The starting design is a 75-residue minibinder with three helices, modelled against a DUF1499 domain-containing protein from Alphaproteobacteria.

Target sequence: MIMRNKPMLLDFQTIPGKRKPNSALALPGHATRTDADLESPIFPATVQQVRDAVVSIASREPRTHLLHLDREAMQAEFEQTSKVFRFPDKITVAFEAVDATHATLSIYSRAKLGYYDFGVNRKRVQRWLSELREMLGSANA

Starting binder: DIVKALSKLKRELFERLPQAKNKKEALEILKEMKKKMMKEFDKQVLKQGISEEEKEEILAEIYQFFDVMEELILQ

The predicted pose of the binder on its target:
């Protein structure tokens, strides 16, 4: 069996509650988990529009490329590497429709190596959420 | 530029580490190279108009790299 030919999807329920300080987890406000680092808003956009916006944001990020996009599971994964040492961070995004005109997402951004990231992953998630708000607006605005 | 300067020191580290005969020597090389990199980082920051965000990112990856290397040597 060749597992590398079919990308593994992340089950966000399996993400540990106690995590190394080299990650950031954003979840929607309706999520049953209470241990997210950040709250993802609901956007007045279709799930496809949210997906396309994330892909656009990632394409403009330095040293960032798409590893896979599963349109049926509505999950994407990206890798961003650091400038000097090429440290790999993984960013996994799961998209979720709230209704026909509203959607949200979960984001898990984490370093693959080491223990401390000095807030890099948290700042990345905050930046991506801020850019999404600018592109798509906010449901409560 | 700061990326090229630090990358040169990264190359020096990888040239020197295989010469270590034991873990103690490897850790001494790592400690010396970390000091060299921090000194070079400080020099390049004073020399160039680097944004605060870029300074923080590069500093973070220096610490992350040496923490990982130390962990690998101690395994």
């Amino acid at each position: 069996m060749i597992m590398r030919n079919k990308p593994m999807l992340l089950d966000f329920q399996t993400i540990p509650g106690k995590r190394k300080p080299n990650s950031a987890l954003a979840l929607p406000g309706h999520a049953t988990r209470t241990d997210a680092d950040l709250e993802s808003p609901i956007f007045p956009a279709t799930v496809q529009q949210v997906r396309d916006a994330v892909v656009s944001i990632a394409s403009r990020e330095p040293r960032t490329h798409l590893l896979h996009l599963d349109r049926e599971a509505m999950q994407a994964e990206f890798e961003q590497t650091s400038k000097v040492f090429r440290f790999p961070d993984k960013i996994t995004v799961a998209f979720e429709a709230v209704d026909a005109t509203h959607a949200t997402l979960s984001i898990y951004s984490r370093a693959k190596l080491g223990y401390y990231d000095f807030g890099v992953n948290r700042k990345r998630v905050q930046r991506w959420l801020s850019e999404l708000r600018e592109m798509l607006g906010s449901a409560n605005a | 530029d700061i990326v090229k300067a630090l990358s040169k020191l990264k190359r020096e580290l990888f040239e020197r580490l295989p010469q270590a005969k034991n873990k103690k020597e490897a850790l001494e090389i790592l400690k010396e190279m970390k000091k060299k990199m921090m000194k070079e980082f400080d020099k390049q920051v004073l020399k160039q108009g680097i944004s605060e965000e870029e300074k923080e990112e590069i500093l973070a990856e220096i610490y992350q790299f040496f923490d990982v290397m130390e962990e690998l040597i101690l395994q």

Helix 3 makes most of the contacts. It lies against the target's Ser82–Phe87 segment, where binder Glu61 hydrogen-bonds to an exposed loop, and reaches a second target loop at Leu113–Phe118. Helices 1 and 2 add contacts around target Val84 and Phe85.

Every structure and outcome here comes from computation, and no affinity has been measured. Each round edits the binder that is the current lead and is judged against it.

## Round 1: Glu61→Lys and Phe65→His

Glu61 hydrogen-bonds to target Ser82 and the backbone of Lys83, Val84 and Phe85, while Phe65 rests against target Phe85 and Phe87. The calculation strongly disfavors this pair and finds no reliable binding mode. Lysine cannot accept hydrogen bonds as a carboxylate does, and histidine brings polarity to an aromatic patch, so either could be responsible.

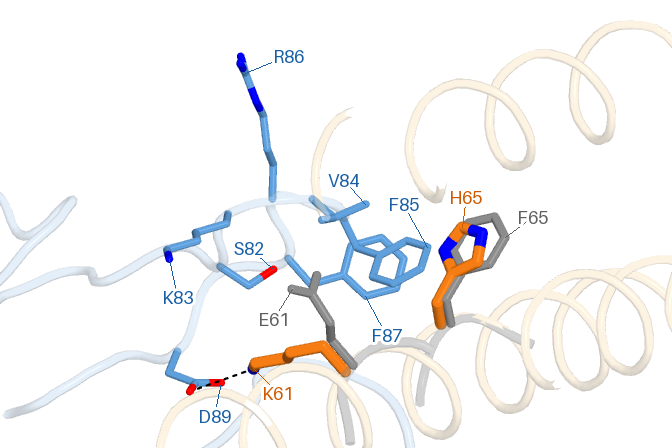
Glu61→Lys and Phe65→His near target Ser82–Phe87, with old side chains in gray, new ones in orange and target residues in blue. These views use one predicted model apiece and draw its polar contacts as dashes; only those that persist from model to model count as bonds in the text.

## Round 2: Glu61→Met and Phe65→Val

The same loop-binding glutamate and its aromatic neighbor now both become aliphatic. A much weaker binder is expected, again without a dependable placement. Methionine has the length of glutamate but presumably cannot replace its hydrogen bonds, and valine may be too short to reach the target's rings.

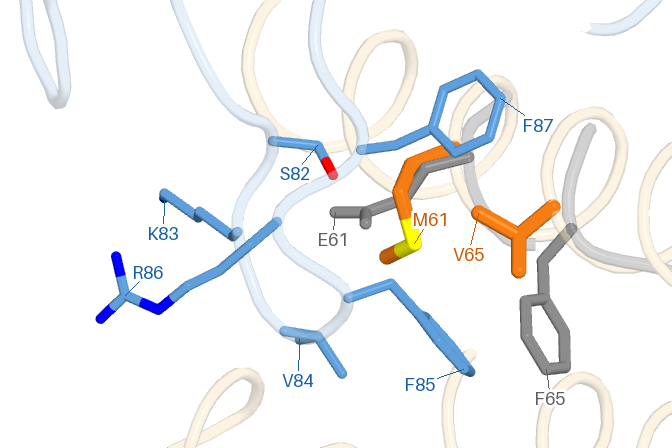
Glu61→Met and Phe65→Val beside target Ser82, Val84, Phe85 and Phe87.

## Round 3: Tyr63→Val and Val68→Glu

Tyr63 leans on target Phe118, and Val68 on target Phe87 and Leu113. These edits are predicted to destabilize the complex severely, leaving its geometry uncertain. Placing a charge against two hydrophobic side chains is a plausible cost, as is putting β-branched valine, a mediocre helix former, at 63.

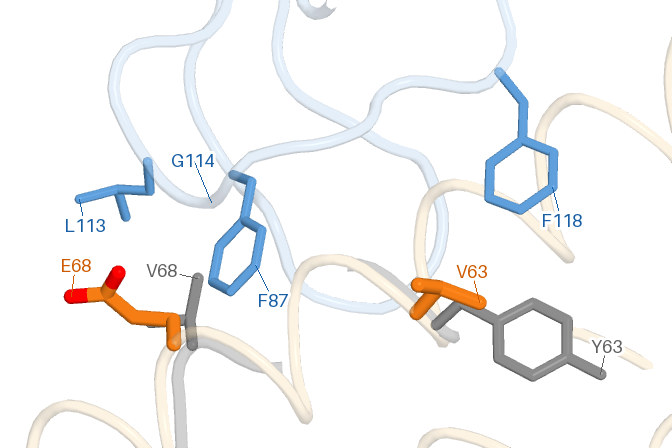
Tyr63→Val and Val68→Glu with target Phe87, Leu113 and Phe118.

## Round 4: Tyr63→Leu and Phe65→Leu

Tyr63 meets target Phe118, and Phe65 meets target Phe85 and Phe87. This variant is expected to be a stronger binder and becomes the current lead.

The leucines keep those partners. Binder Asp67 gains hydrogen bonds to the backbone of target Tyr115 and Tyr116, and binder Ile58 reaches target Val84, although binder Lys10, Ile62 and Val68 give up contacts. The smaller side chains may let the helix settle closer to the second loop, but their contributions cannot be separated.

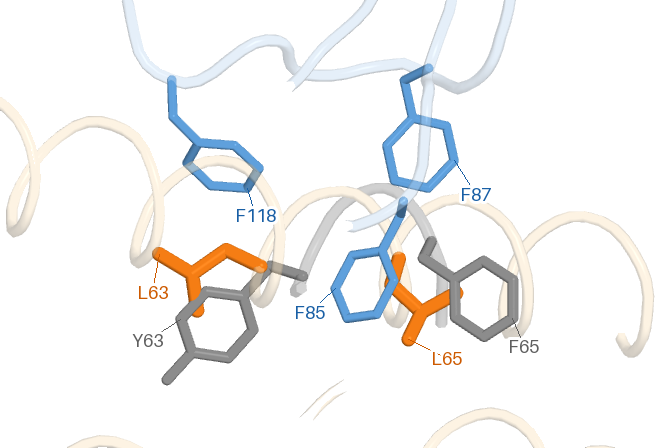
Tyr63→Leu and Phe65→Leu against target Phe85, Phe87 and Phe118.

## Round 5: Ala60→Ile and Gln64→Met

Ala60 only grazes target Asp117, Phe118 and Val120. Gln64 contacts target Phe87 and Phe118 and hydrogen-bonds to the Leu113 backbone. Predicted binding stays about level, so neither edit is kept.

Ile60 reaches target Phe118 and Val120, and Met64 keeps the aromatic contacts. The backbone bonds from binder positions 64 and 67 disappear, however, perhaps cancelling the added packing.

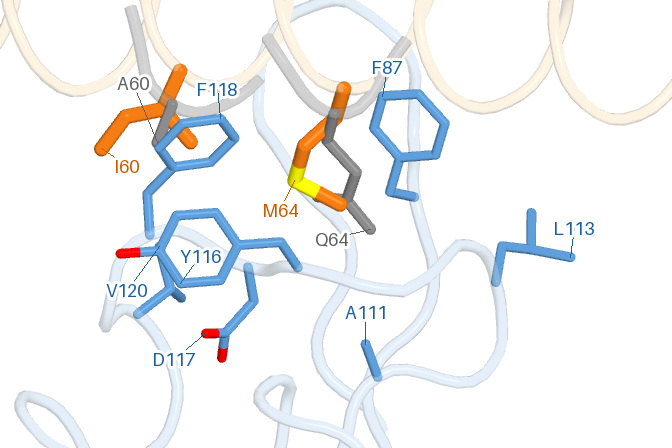
Ala60→Ile and Gln64→Met among target Phe87, Leu113, Phe118 and Val120.

## Round 6: Glu61→Ser and Leu65→Phe

Glu61 holds the backbone of target Lys83–Phe85, and Leu65 lies on target Phe85 and Phe87. The result is heavily disfavored by the calculation.

Ser61 still bonds to target Ser82 but loses the backbone entirely, while Phe65 touches the same rings as leucine. The lost backbone bonds look like the larger problem, though restoring phenylalanine may also undo part of round 4.

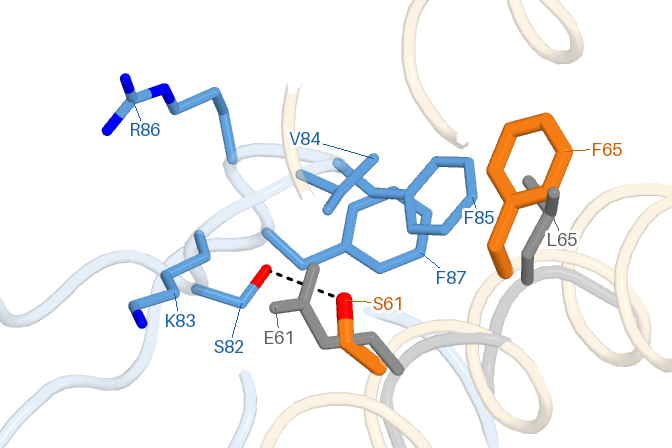
Glu61→Ser and Leu65→Phe along target Ser82–Phe87.

## Round 7: Gln64→Arg and Glu71→Gln

Gln64 sits by target Phe87 and Phe118 and bonds to the Leu113 backbone. Glu71 just brushes target Lys20, Gly114 and Tyr115. Together the edits are predicted to stabilize the complex, and both are carried forward.

Arg64 gives up the backbone bond but keeps both rings, contacts target Asp117 and forms a salt bridge with target Asp89. Gln71 remains peripheral. Arginine is the likelier contributor, since it can lie along aromatic side chains and still deliver a charge beyond them.

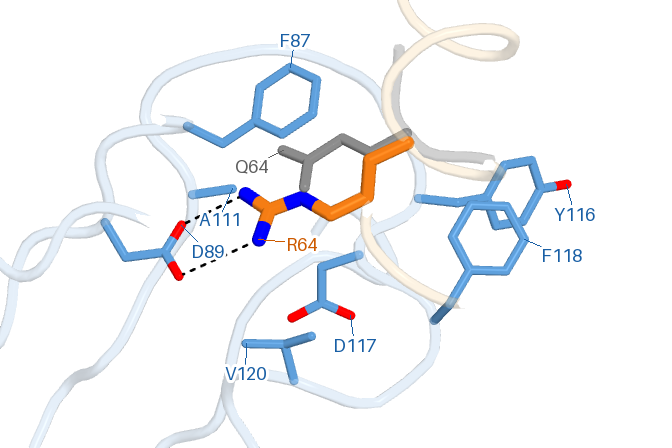
Gln64→Arg with target Phe87, Asp89, Asp117 and Phe118.

## Round 8: Lys10→Arg and Glu52→Pro

Lys10 touches target Phe85 from helix 1, whereas Glu52 has no lasting contact. The calculation has no real preference, and the current lead stands. Arg10 adds a hydrogen bond to the backbone of target Phe85, with no evident net benefit. Pro52 stays off the interface near the start of helix 3, where proline is often tolerated.

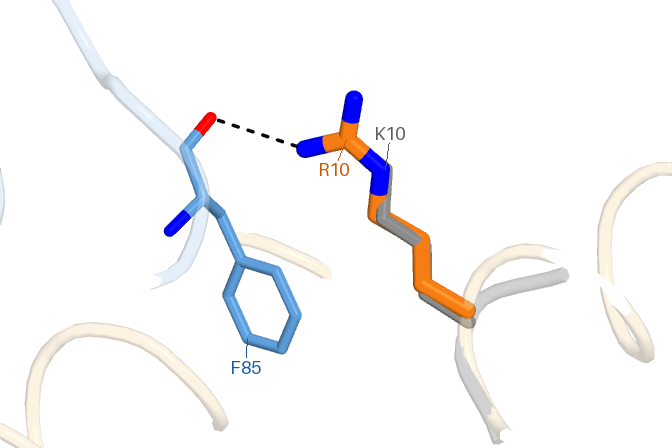
Lys10→Arg next to target Phe85.

## Round 9: Glu54→Gln and Arg64→Ser

Both old residues form salt bridges, Glu54 with target Lys83 and Arg64 with target Asp89. This design is expected to bind far more weakly. Gln54 hardly reaches its former partner, and Ser64 retains only target Phe87 and Phe118. Losing both charge pairs probably explains the drop, in unknown proportions.

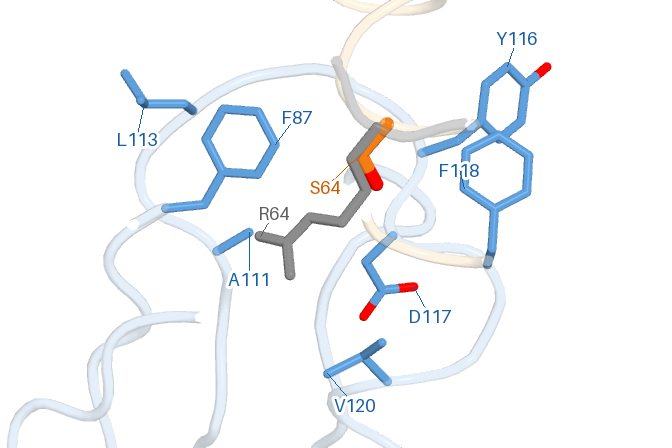
Arg64→Ser near target Phe87, Asp117 and Phe118.

## Round 10: Glu61→Ala and Ile62→Ala

Glu61 bonds to target Ser82 and the adjoining backbone, while Ile62 is only marginally in contact with target Phe85. The double alanine is predicted to destabilize the complex.

Ala61 makes no hydrogen bonds and merely skims the loop, and Ala62 stays marginal, which points to position 61. The penalty is milder than with serine in round 6, but the companion edits and the lead differ, so the two cannot be ranked directly.

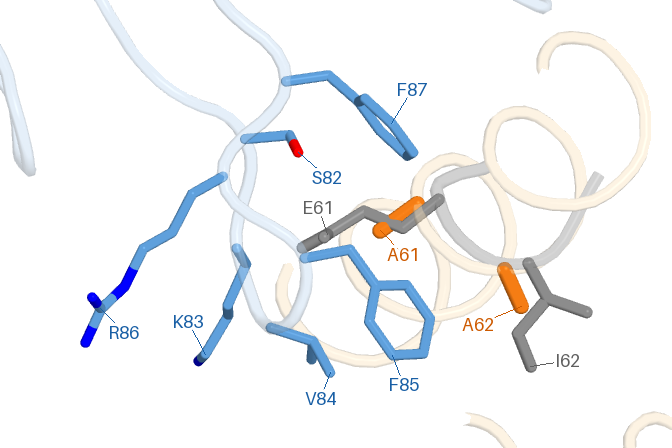
Glu61→Ala and Ile62→Ala facing target Ser82–Phe87.

## Round 11: Lys10→Arg and Ala60→Ile

Lys10 rests on target Phe85, and Ala60 sits at the fringe of target Asp117, Phe118 and Val120. Little changes in predicted binding, and the edits are dropped. Arg10 again bonds to the backbone of target Phe85, and Ile60 meets target Phe118. Each has now appeared in two neutral pairs, suggesting that extra contacts here are worth little.

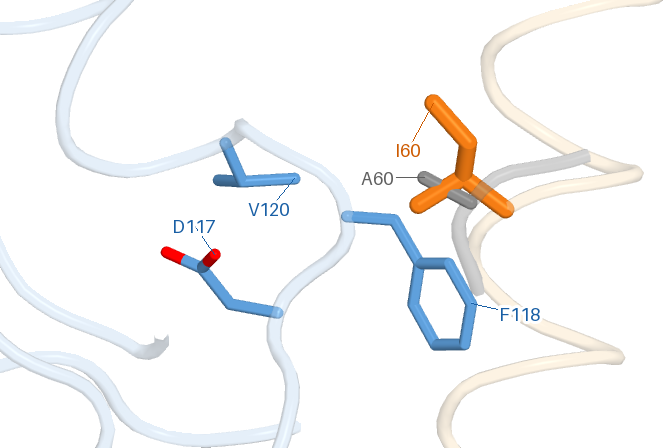
Ala60→Ile beside target Asp117, Phe118 and Val120.

## Round 12: Leu63→Thr and Arg64→Lys

Leu63 contacts target Phe118, and Arg64 spans target Phe87, Asp117 and Phe118 while pairing with Asp89. The calculation disfavors this variant by a wide margin.

Lys64 bonds to the backbone of target Leu113 instead of pairing with Asp89. Thr63 still touches target Phe118, but binder Asp67 loses its backbone bonds. Positive charge alone seems insufficient at 64, although the smaller, more polar threonine may share the blame.

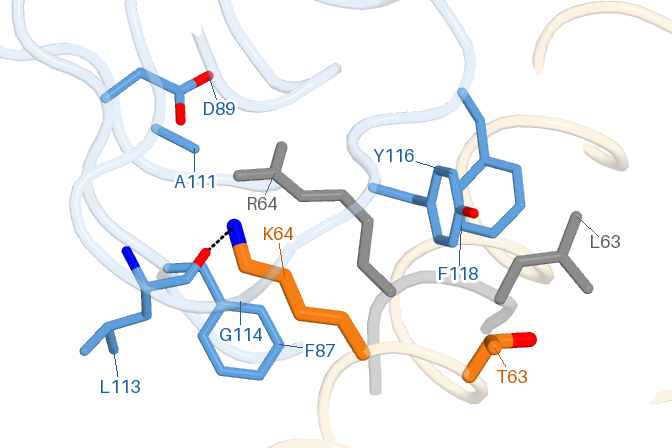
Leu63→Thr and Arg64→Lys with target Phe87, Asp89, Leu113 and Phe118.

## Round 13: Glu61→Val and Arg64→Tyr

Glu61 engages the target's Ser82–Phe85 stretch, and Arg64 bridges to target Asp89. The complex is predicted to be greatly destabilized, with no trustworthy arrangement of the chains. Valine cannot hydrogen-bond through its side chain and tyrosine carries no positive charge, so two central polar interactions are presumably lost together.

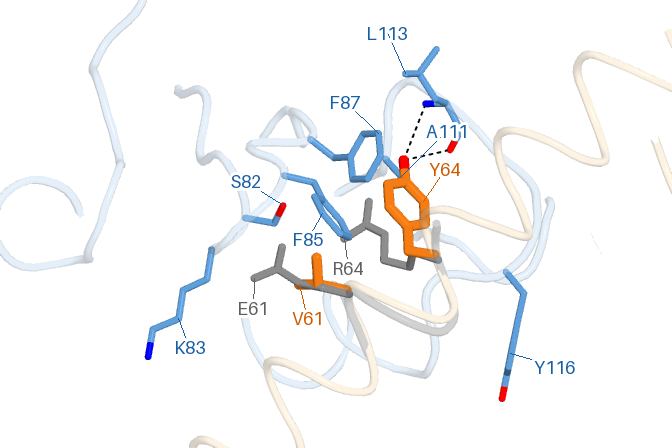
Glu61→Val and Arg64→Tyr near target Ser82, Phe85, Phe87 and Leu113.

## Round 14: Leu63→Ala and Arg64→Glu

Leu63 lies against target Phe118, next to the salt bridge between Arg64 and target Asp89. Much weaker binding is expected. Glu64 keeps target Phe87 but puts a negative charge close to Asp89, probably turning attraction into repulsion. Ala63 still meets target Phe118, with less surface to offer.

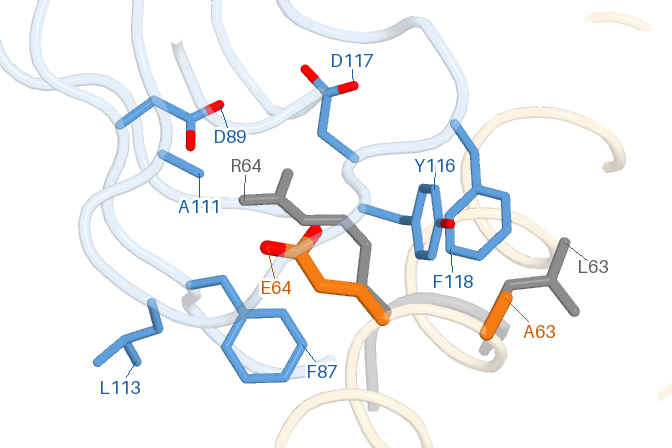
Leu63→Ala and Arg64→Glu around target Phe87, Asp89 and Phe118.

## Round 15: Glu61→Asp and Leu65→Tyr

Glu61 bonds to target Ser82 and the Lys83–Phe85 backbone, and Leu65 touches target Phe85 and Phe87. This combination is disfavored by the calculation.

Asp61 preserves the hydrogen bonds despite being shorter. Tyr65 keeps target Phe85 but loses Phe87, and binder Ile58 leaves target Val84. The bulky, polar-tipped tyrosine is therefore the more likely culprit.

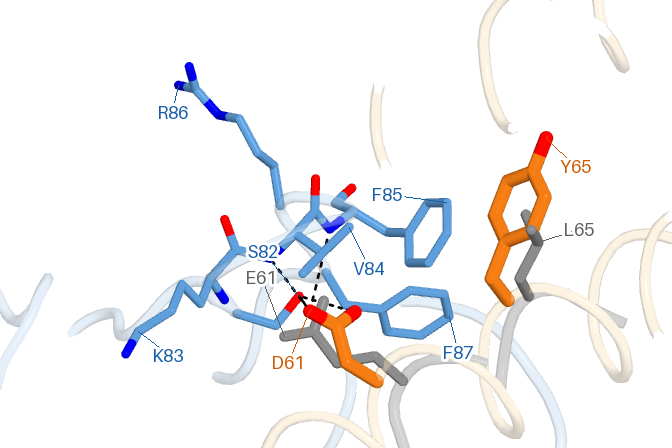
Glu61→Asp and Leu65→Tyr against target Ser82–Phe87.

## Round 16: Ser7→Leu and Glu61→Asp

Ser7, on helix 1, scarcely reaches target Val84, while Glu61 bonds to the same loop. The pair is expected to give a stronger binder, making it the current lead.

Leu7 covers target Val84 and Phe85. Asp61 bonds to target Ser82 and the backbone of Val84 and Phe85, and binder Glu57 gains a salt bridge with target Arg63. Added hydrophobic burial is a plausible source of the gain. Aspartate is evidently compatible with the site, which reinforces the suspicion about Tyr65, but its own benefit is not isolated.

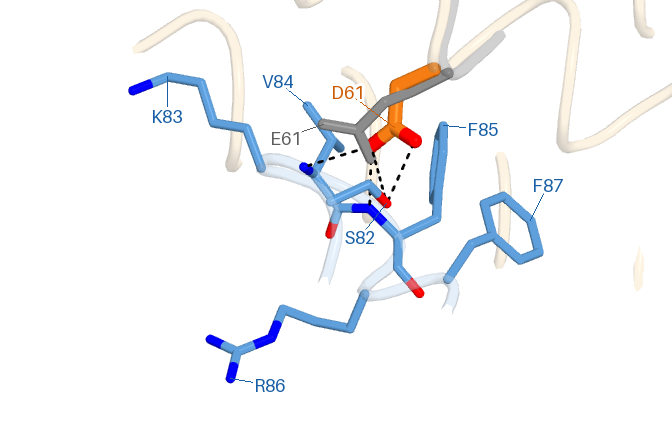
Glu61→Asp at target Ser82, Lys83, Val84 and Phe85.

## Round 17: Val3→Ile and Leu59→Arg

Val3 touches target Val84, and Leu59 has no persistent partner on the target. The predicted stability of the complex is essentially unchanged, so the current lead is retained. Ile3 adds a contact with target Lys83 and Arg59 stays clear of the target, consistent with both positions being peripheral.

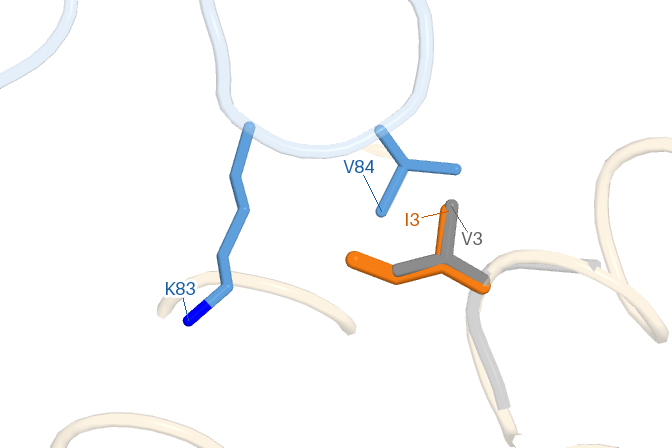
Val3→Ile beside target Lys83 and Val84.

## Round 18: Asp67→Glu and Gln71→Tyr

Asp67 bonds to the backbone of target Tyr115 and Tyr116, and Gln71 now lies against target Gly114 and Tyr115. A weaker binder is expected, and the edits are not kept. Glu67 maintains the backbone bonds and picks up target Gly114, which Tyr71 loses. The contacts do not clearly explain the decline.

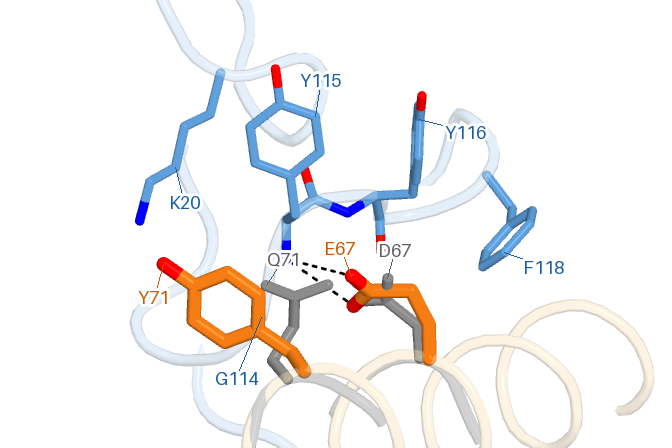
Asp67→Glu and Gln71→Tyr along target Gly114, Tyr115, Tyr116 and Phe118.

## The overall best design

The round 16 design comes out on top, carrying Ser7→Leu, Glu61→Asp, Tyr63→Leu, Gln64→Arg, Phe65→Leu and Glu71→Gln. It is predicted to be a much stronger binder than the start, with a confidently modelled interface.

Final binder: DIVKALLKLKRELFERLPQAKNKKEALEILKEMKKKMMKEFDKQVLKQGISEEEKEEILADILRLFDVMEQLILQ

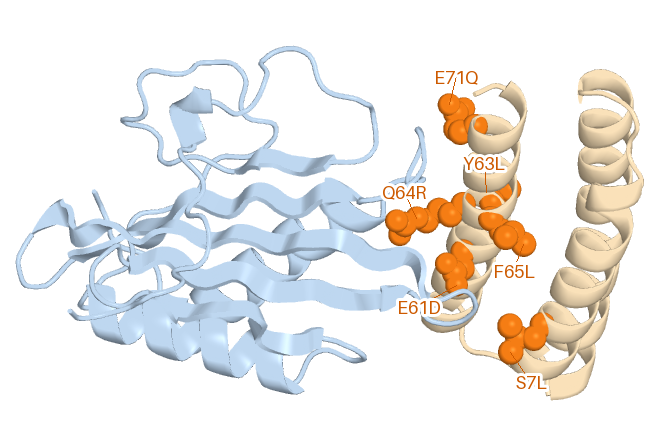
The whole final complex, with the target in pale blue, the binder in pale orange and side chains that differ from the start as orange spheres.

## What this target wants

The predictions favor carboxylates facing the target's exposed loop backbones: Asp or Glu at binder position 61 for Ser82–Phe85, and Asp at 67 for Tyr115 and Tyr116. At 64 they favor arginine, which lies along target Phe87 and Phe118 and pairs with Asp89. Binder Glu54, Glu56 and Glu57 add salt bridges to target Lys83, Lys123 and Arg63, respectively.

For packing, the calculation favors medium-sized aliphatic side chains: leucine at binder position 7 on target Val84 and Phe85, at 63 on Phe118, and at 65 on Phe85 and Phe87, with binder Val68 against target Phe87 and Leu113. Extra bulk at binder positions 3, 10 and 60 brings no clear predicted gain.

The disfavored designs remove the carboxylate at 61, put Ser, Lys, Tyr or Glu at 64, shrink 63 below leucine, move 65 away from leucine, charge 68, or combine Glu67 with Tyr71. Because every edit came in a pair, these preferences are firmest where the pattern repeats, above all at 61 and 64.